# Reading a Nanobody Interface on a Winged Helix-Turn-Helix Protein

The target is a winged helix-turn-helix domain-containing protein from Providencia, possibly just one domain of it.

Target sequence: MTDLPTVQNLMDNIDYNEKESMILLSGNVVYNPLKRTLSREKNVVNLSENESCLLKLLLIKTNSKREVMYEIWEKRGTIVTESSYYKLVRQLRQSFKKVDSMKI

Starting nanobody (VHH): QVKLEESGGGLVQAGRSLRLSCAASEHFSNIFIIGWFRQAPGKERESVAVIFIKIEYISYADSVKGRFTISRDNAKKTLYLQMNSLKPEDTAVYYCAARLNSNRPYASWGQGTQVTVSS

Modelled complex:
Amino acid sequence: MTDLPTVQNLMDNIDYNEKESMILLSGNVVYNPLKRTLSREKNVVNLSENESCLLKLLLIKTNSKREVMYEIWEKRGTIVTESSYYKLVRQLRQSFKKVDSMKI
Amino acid sequence: QVKLEESGGGLVQAGRSLRLSCAASEHFSNIFIIGWFRQAPGKERESVAVIFIKIEYISYADSVKGRFTISRDNAKKTLYLQMNSLKPEDTAVYYCAARLNSNRPYASWGQGTQVTVSS
Repeated sequence: MTDLPTVQNLMDNIDYNEKESMILLSGNVVYNPLKRTLSREKNVVNLSENESCLLKLLLIKTNSKREVMYEIWEKRGTIVTESSYYKLVRQLRQSFKKVDSMKI
Repeated sequence: QVKLEESGGGLVQAGRSLRLSCAASEHFSNIFIIGWFRQAPGKERESVAVIFIKIEYISYADSVKGRFTISRDNAKKTLYLQMNSLKPEDTAVYYCAARLNSNRPYASWGQGTQVTVSS
């Protein structure tokens, strides 16, 4: 049993730039870009600056791997390889897995 | 806006299997989240299984873990839900829904396909 709003209502009604600064991603997982957190019910997972930046980029538009590498690293003068990109994607995936596996 | 069409529902005995399909009008590279949702009579719509495409993460509802498997065929732009060991509690209308990689916070929904599991 769940007391949460329907998934359809949550997916349709939350704007990325809304006053609450919260974005429902799926089910009951919420992204807060200001706090750099993923949350599910009472459980909270902190995202690194780069993880949060990646998630924001993915929400805004379709990005190539090269565009992501530019926005996150090269723009700030850091030269990286594709392994850095894949590591960051893995880190974000692990954060989603963590928030999903926490008991409510 | 992506158009979605579900198929594969029907009446099935408990313990048996069904495979649902969802045809999408967009390549999955334009989709951030796509998945299966269901609504049983008199109940709220709930998430069943979803894919976060760009990070290759799959999330299942606890009630279906180990029994249901979500998958996709990128070339056919088709999402699948393999439903094994079906229970009467799985009886619902099953929907496919997707959220695009866009600044708009919206989802596209299919019309739904009925799954009825008899004892």

The target's site combines helical residues, including Val7, Leu55, Leu58, Leu59, Phe96 and Asp100, with loop residues such as Leu25, Ser26 and Thr62. Numbering is sequential along each chain and follows no antibody scheme.

Every outcome here is computed from predicted structures, and nothing is measured. Each variant is compared with its parent, the best design so far, and its substitutions carry forward only if it becomes the new parent.

## The CDR loops and the target's helices

Problem: Does the F32M variant show enhanced predicted affinity over the parent?

Solution: No, diminished. In CDR1, Phe32 rests against target Leu55, Leu58 and Leu59. The flexible methionine loses Leu55, while binder Arg45 and Trp109 gain contacts elsewhere. These mixed changes leave the cause uncertain.

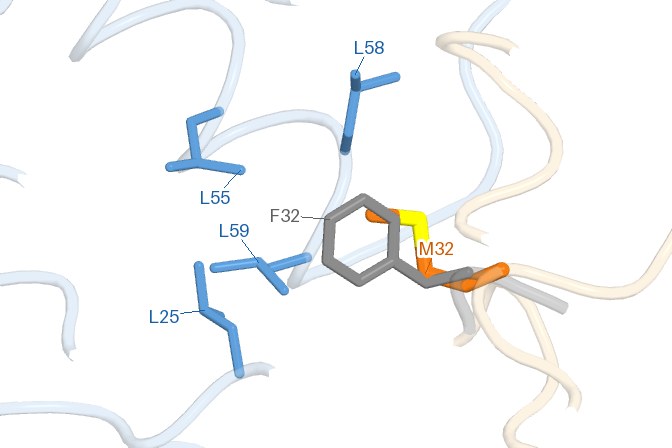
F32M, with the old side chain gray, the new one orange, and target Leu25, Leu55, Leu58 and Leu59 blue. Throughout, dashed lines are the polar contacts of just the one model drawn; a bond that most other predictions lack is treated as absent in the text.

Problem: How does the F52Q, I55Y, R99M, A107L variant fare against the parent?

Solution: It is predicted to fare far worse, with no reliable pose. The parent's Phe52 and Ile55 share target Phe96, so polar glutamine and bulky tyrosine may disrupt a hydrophobic cluster.

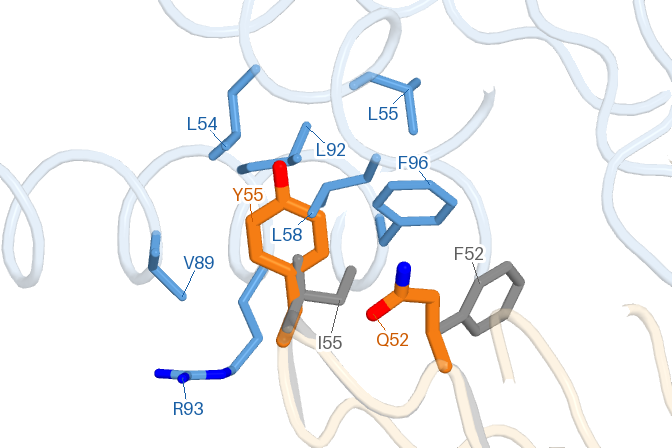
I55Y and F52Q, laid onto the parent's pose, near target Leu92 and Phe96.

Problem: Is the F32Y, R99L variant predicted to bind more tightly or more loosely?

Solution: More loosely. Binder Tyr32 keeps target Leu58 but trades Leu55 and Leu59 for Thr62 and a hydrogen bond to the Asn63 backbone. Binder Leu99 only grazes target Met11. The pose shifts, and binder Phe52 leaves target Phe96.

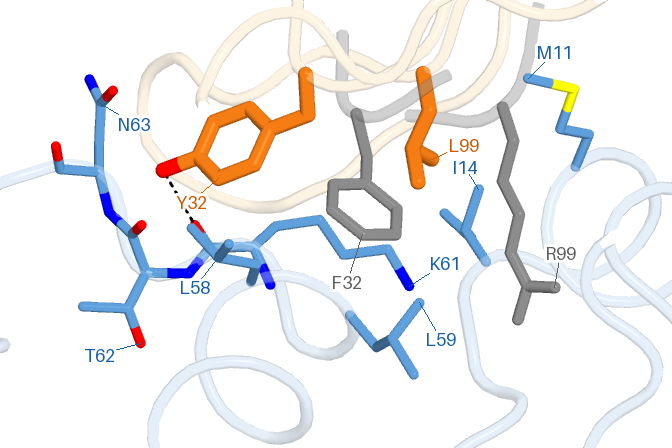
F32Y and R99L near target Met11, Leu58, Thr62 and Asn63.

Problem: Should we expect N101K, N103E, P105G and A107G to leave binding intact?

Solution: No, expect a change for the worse. The pose shifts, and CDR3 loses Asn101's hydrogen bond to the target's Leu58 backbone. The glycines also give up packing against target Asp15 and Met11, and may loosen the loop.

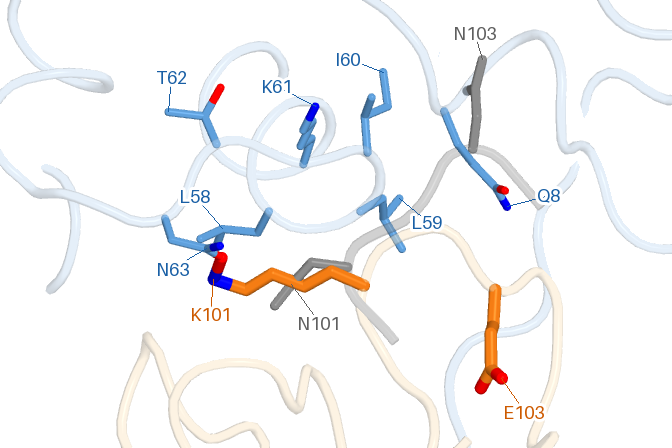
N101K and N103E near target Leu58, Lys61 and Thr62.

Problem: Do I55M, Y57Q, R99I and A107N enhance predicted affinity?

Solution: No, it is greatly diminished, and no dependable pose emerges. The parent's Tyr57 lies along target Arg93, Phe96 and Lys97 and hydrogen-bonds to Asp100. Losing that ring is plausibly costly, although its effect is not isolated.

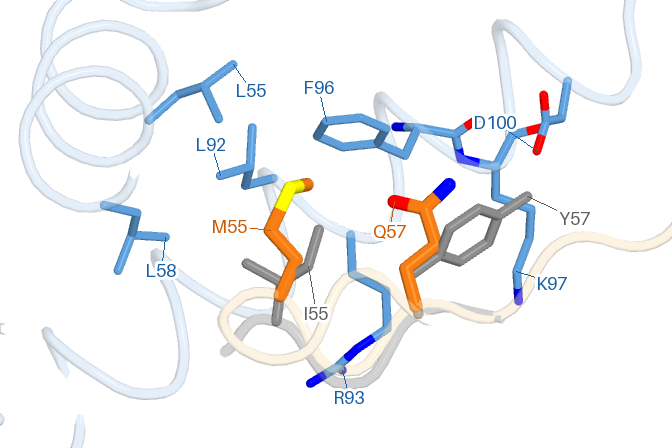
I55M and Y57Q, laid onto the parent's pose, near target Phe96 and Asp100.

Problem: How does the I55F, R99A, N101L, P105G variant fare?

Solution: Far worse in the prediction, which cannot place it confidently. Binder Ile55 fits against target Val89, Leu92 and Phe96, where phenylalanine may be too large. N101L also removes a hydrogen-bonding side chain.

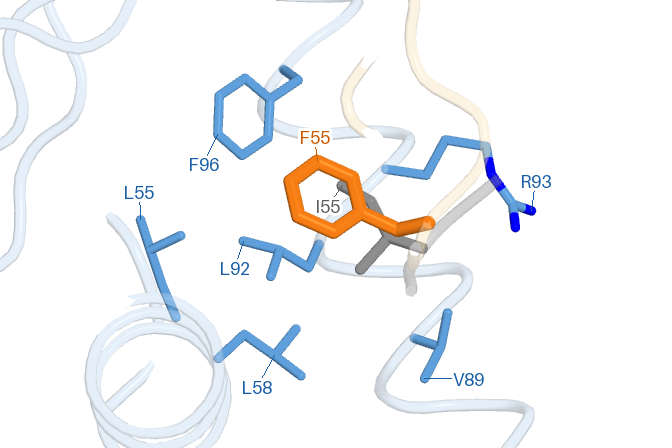
I55F near target Val89, Leu92 and Phe96.

Problem: Do S29R and S59A tighten or loosen predicted binding?

Solution: They loosen it. Binder Ala59 lacks the hydroxyl that bonds to target Asp100, while position 29 loses only a glancing contact with target Thr62. The missing hydrogen bond seems the likelier cause.

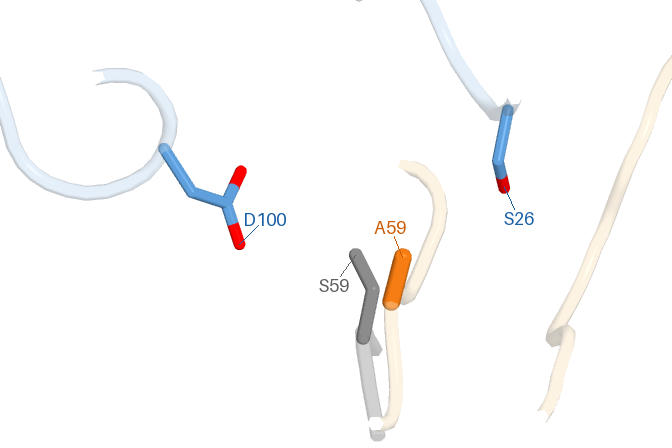
S59A near target Ser26 and Asp100.

Problem: Should we expect I33F, F52M, Y57Q and R99M to change binding?

Solution: Yes, expect much weaker binding, with the pose unresolved. Binder Ile33 and Phe52 both meet target Leu25 in the parent, and the variant also removes both CDR2 rings that touch target Phe96.

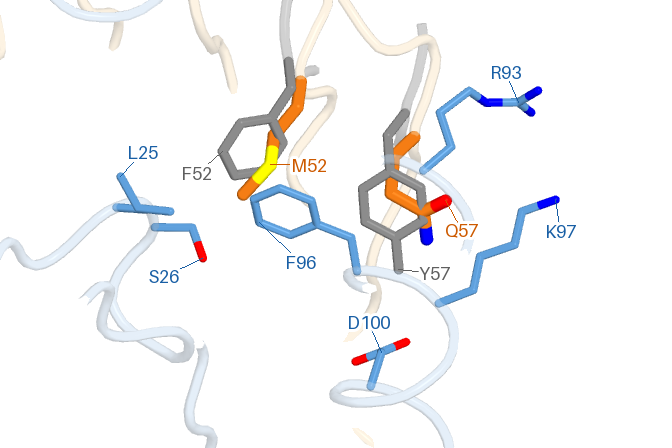
Y57Q and F52M near target Leu25, Phe96 and Asp100.

## Around the target's Leu25 and Leu58

Problem: Does F32T enhance predicted affinity?

Solution: Yes, and this variant becomes the parent. The small Thr32 only brushes target Leu58, and the binder shifts: its Ile33 moves from target Leu25 to Leu10 and Met11, its Ser47 reaches target Ser26, and its Ser59 loses the bond to target Asp100. The gain may come from repositioning, since threonine's own contacts do not explain it.

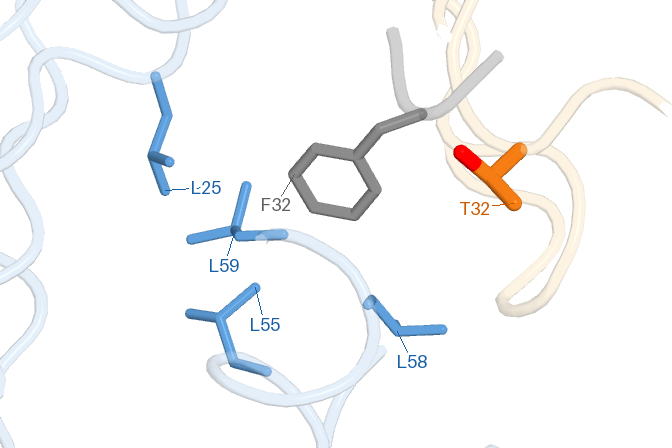
F32T near target Leu55, Leu58 and Leu59.

Problem: How does the F52Y, K54D, A97W, N101K variant fare?

Solution: It is predicted to fare better and becomes the parent. In a shifted pose, binder Tyr52 keeps target Phe96, meets Leu25 and hydrogen-bonds to Ser26, as suits a ring bearing a hydroxyl. Binder Trp97 reaches target Leu10 and Ser26, where alanine touches Met11. Binder Asp54 still contacts target Leu58, and binder Lys101 lies against target Lys61 and Thr62. The bond to target Asp100 from binder Ser59 returns. No substitution earns the credit alone.

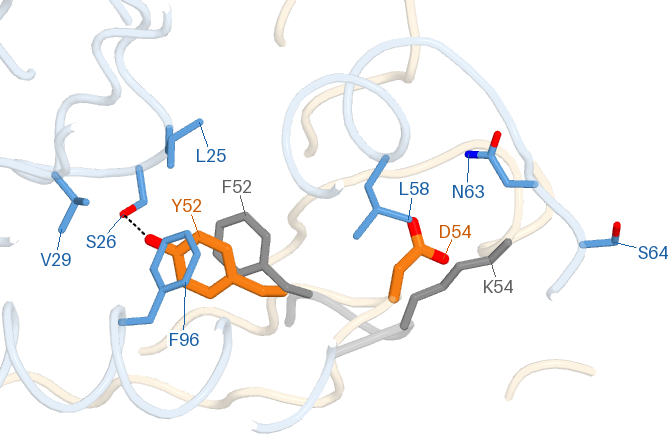
F52Y and K54D near target Leu25, Ser26, Leu58 and Phe96.

Problem: Is the Y52S, L100S variant predicted to bind more tightly or more loosely?

Solution: Far more loosely, without a trustworthy pose. Binder Leu100 hardly meets the target, so suspicion falls on Y52S: serine is probably too short to span target Leu25 and Phe96.

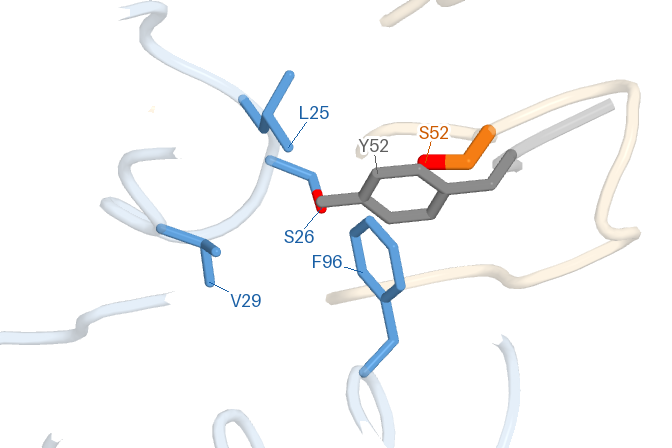
Y52S near target Leu25, Ser26 and Phe96.

Problem: Should we expect D54Y to leave binding intact?

Solution: No, expect it to weaken. Aspartate and tyrosine both contact target Leu58 from this CDR2 position, so the contacts do not explain the loss.

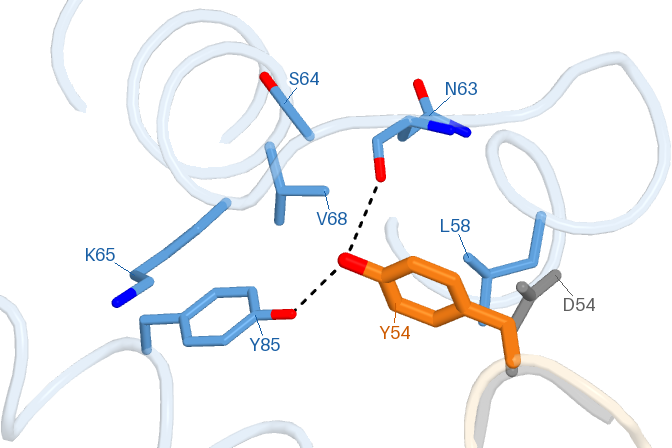
D54Y near target Leu58, Ser64 and Lys65.

## CDR3 and its neighbors around the target's Leu59

Problem: Does K101L enhance predicted affinity?

Solution: No, it is sharply diminished. Binder Leu101 keeps target Thr62 but exchanges Lys61 for Asn63. The pose shifts, pulling binder Tyr52 off target Leu25 and Phe96, and a new salt bridge from binder Glu56 to target Arg93 does not compensate. Leucine may suit this polar loop poorly.

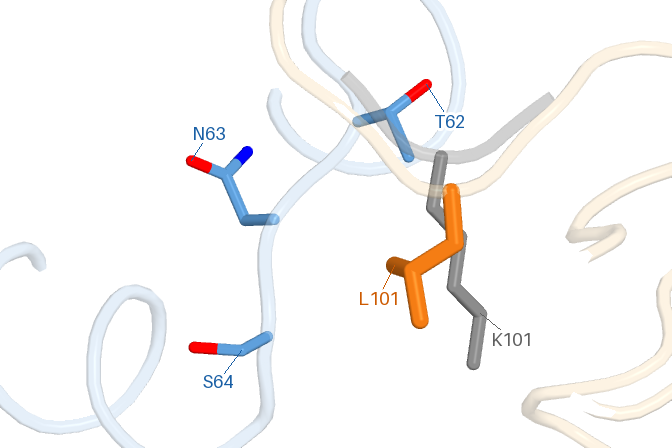
K101L, with the parent laid onto the new pose, near target Thr62 and Asn63.

Problem: How does the T32F, R99F variant fare?

Solution: It is predicted to fare better and becomes the parent. The pose adjusts, and binder Phe32 again covers target Leu55, Leu58 and Leu59. Binder Phe99 presses against target Val7 and Leu59, replacing an arginine that only skims the surface. The rings may fill out this hydrophobic patch together.

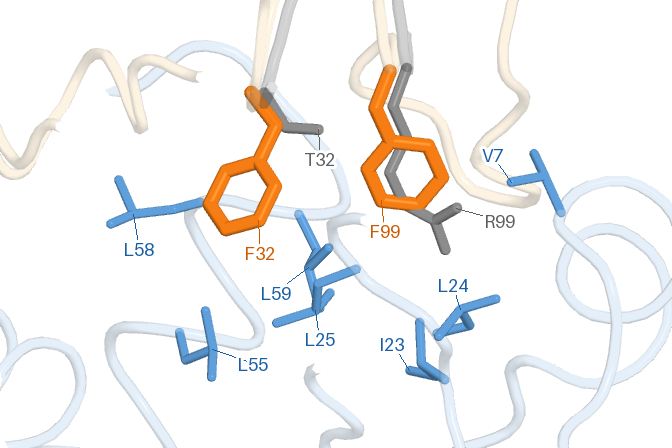
R99F and T32F near target Val7, Leu55, Leu58 and Leu59.

Problem: Does S102G tighten or loosen predicted binding?

Solution: Neither, so the parent stays. Binder position 102 bonds backbone to backbone with target Leu59 and Ile60, which glycine can do without a side chain.

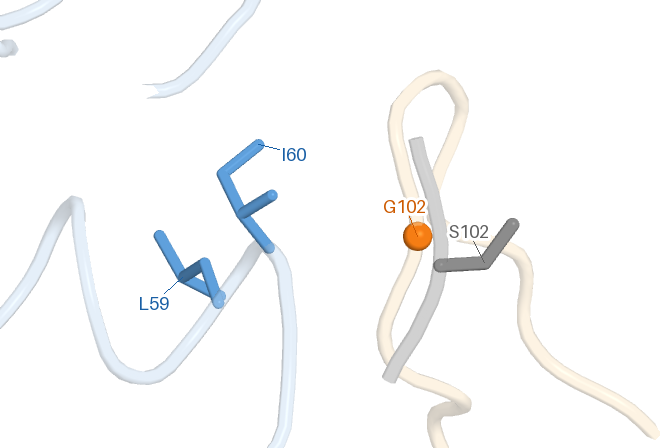
S102G near target Leu59 and Ile60.

Problem: Should we expect I33Y, Y52V, K101E and A107Y to change binding?

Solution: Yes, expect a large loss, with no convincing pose. Valine removes the ring that meets target Leu25 and Phe96, and glutamate reverses the charge beside target Leu59 and Lys61. The bulky new tyrosines could also contribute.

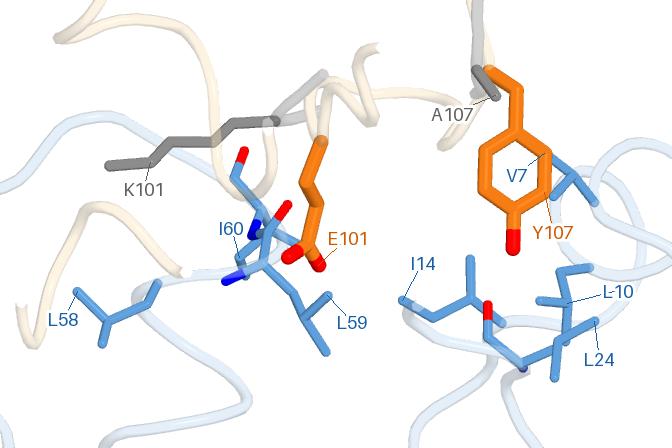
K101E and A107Y, laid onto the parent's pose, near target Ile14 and Leu59.

Problem: Do S29V, D54P, I55V and Y106W enhance predicted affinity?

Solution: No, it is diminished. Binder Val29 and Pro54 retain target Thr62 and Leu58 respectively, and binder Trp106 makes no lasting contact. The shorter Val55 loses target Val89, one possible cause, and proline may also strain CDR2.

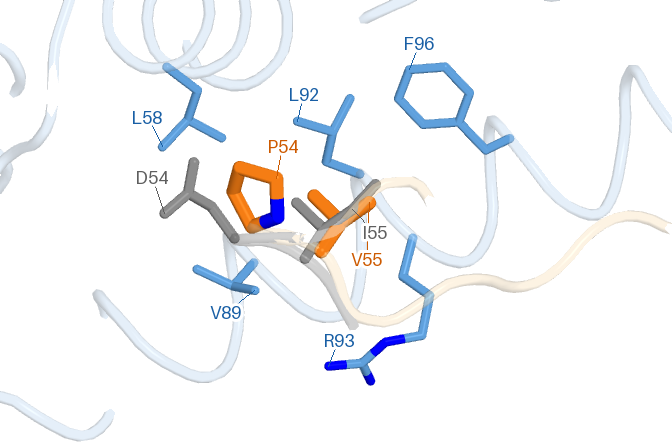
I55V and D54P near target Leu58, Val89 and Phe96.

Problem: How does the R104K, Y106F variant fare?

Solution: About equally in the prediction, so the parent stays. Both substitutions are conservative, and neither CDR3 position steadily touches the target before or after.

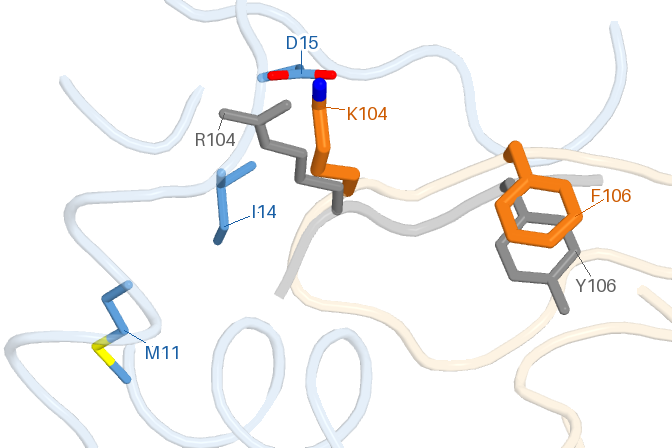
R104K and Y106F with target Met11, Ile14 and Asp15.

Problem: Is the F32Y, Y52N variant predicted to bind more tightly or more loosely?

Solution: Far more loosely, and its placement is uncertain. F32Y adds a hydroxyl where the parent meets the target's leucines, while Y52N removes the ring against target Phe96. Either could undermine hydrophobic packing.

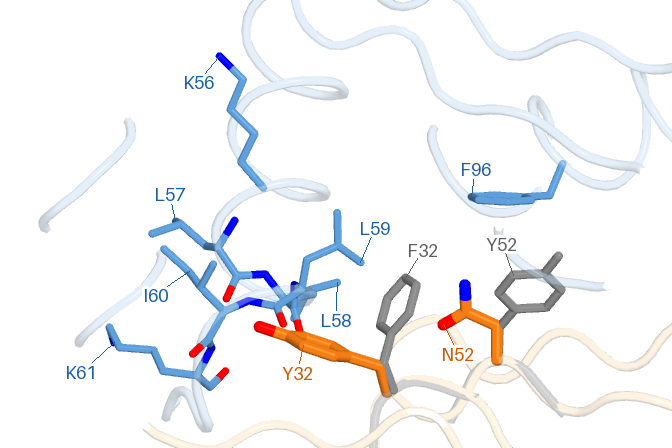
F32Y and Y52N, laid onto the parent's pose, near target Leu58, Leu59 and Phe96.

## The whole interface

The best design is the T32F, R99F variant, which differs from the start by F52Y, K54D, A97W, R99F and N101K. It is predicted to bind far better than the start, with a confidently modelled interface.

Final sequence: QVKLEESGGGLVQAGRSLRLSCAASEHFSNIFIIGWFRQAPGKERESVAVIYIDIEYISYADSVKGRFTISRDNAKKTLYLQMNSLKPEDTAVYYCWAFLKSNRPYASWGQGTQVTVSS

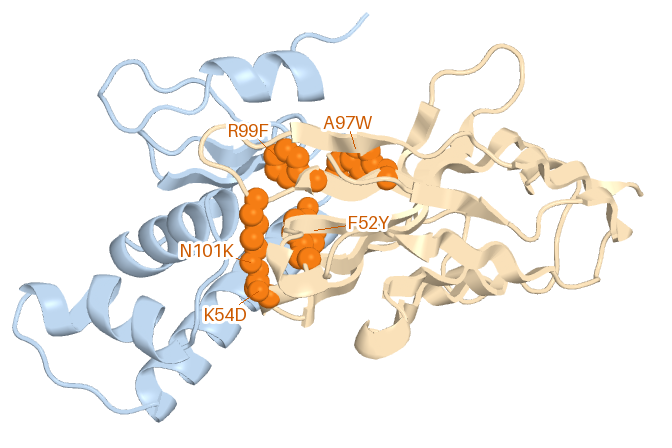
The final complex, with the target pale blue, the binder pale orange and side chains that differ from the start as orange spheres.

The predictions favor a hydrophobic center edged with hydrogen bonds. In CDR2, they favor an aromatic residue at 52 against target Leu25 and Phe96, with tyrosine also bonding to target Ser26. Binder Ile55 fits among target Val89, Leu92 and Phe96, and binder Tyr57 and Ser59 offer hydroxyls to target Asp100.

Phenylalanines at binder positions 32 and 99 are favored together around target Leu59, although threonine beats phenylalanine at 32 in the starting design. In CDR3, lysine is preferred to leucine at 101, position 102 contributes through its backbone, and 104 and 106 tolerate conservative changes.

The predictions discourage methionine or tyrosine at binder position 32 and tyrosine at 54. They also argue against losing the ring at 52 or 57, replacing Ile55 or removing Ser59's hydroxyl. Those last warnings, like the one about Tyr32, rest on variants with several substitutions.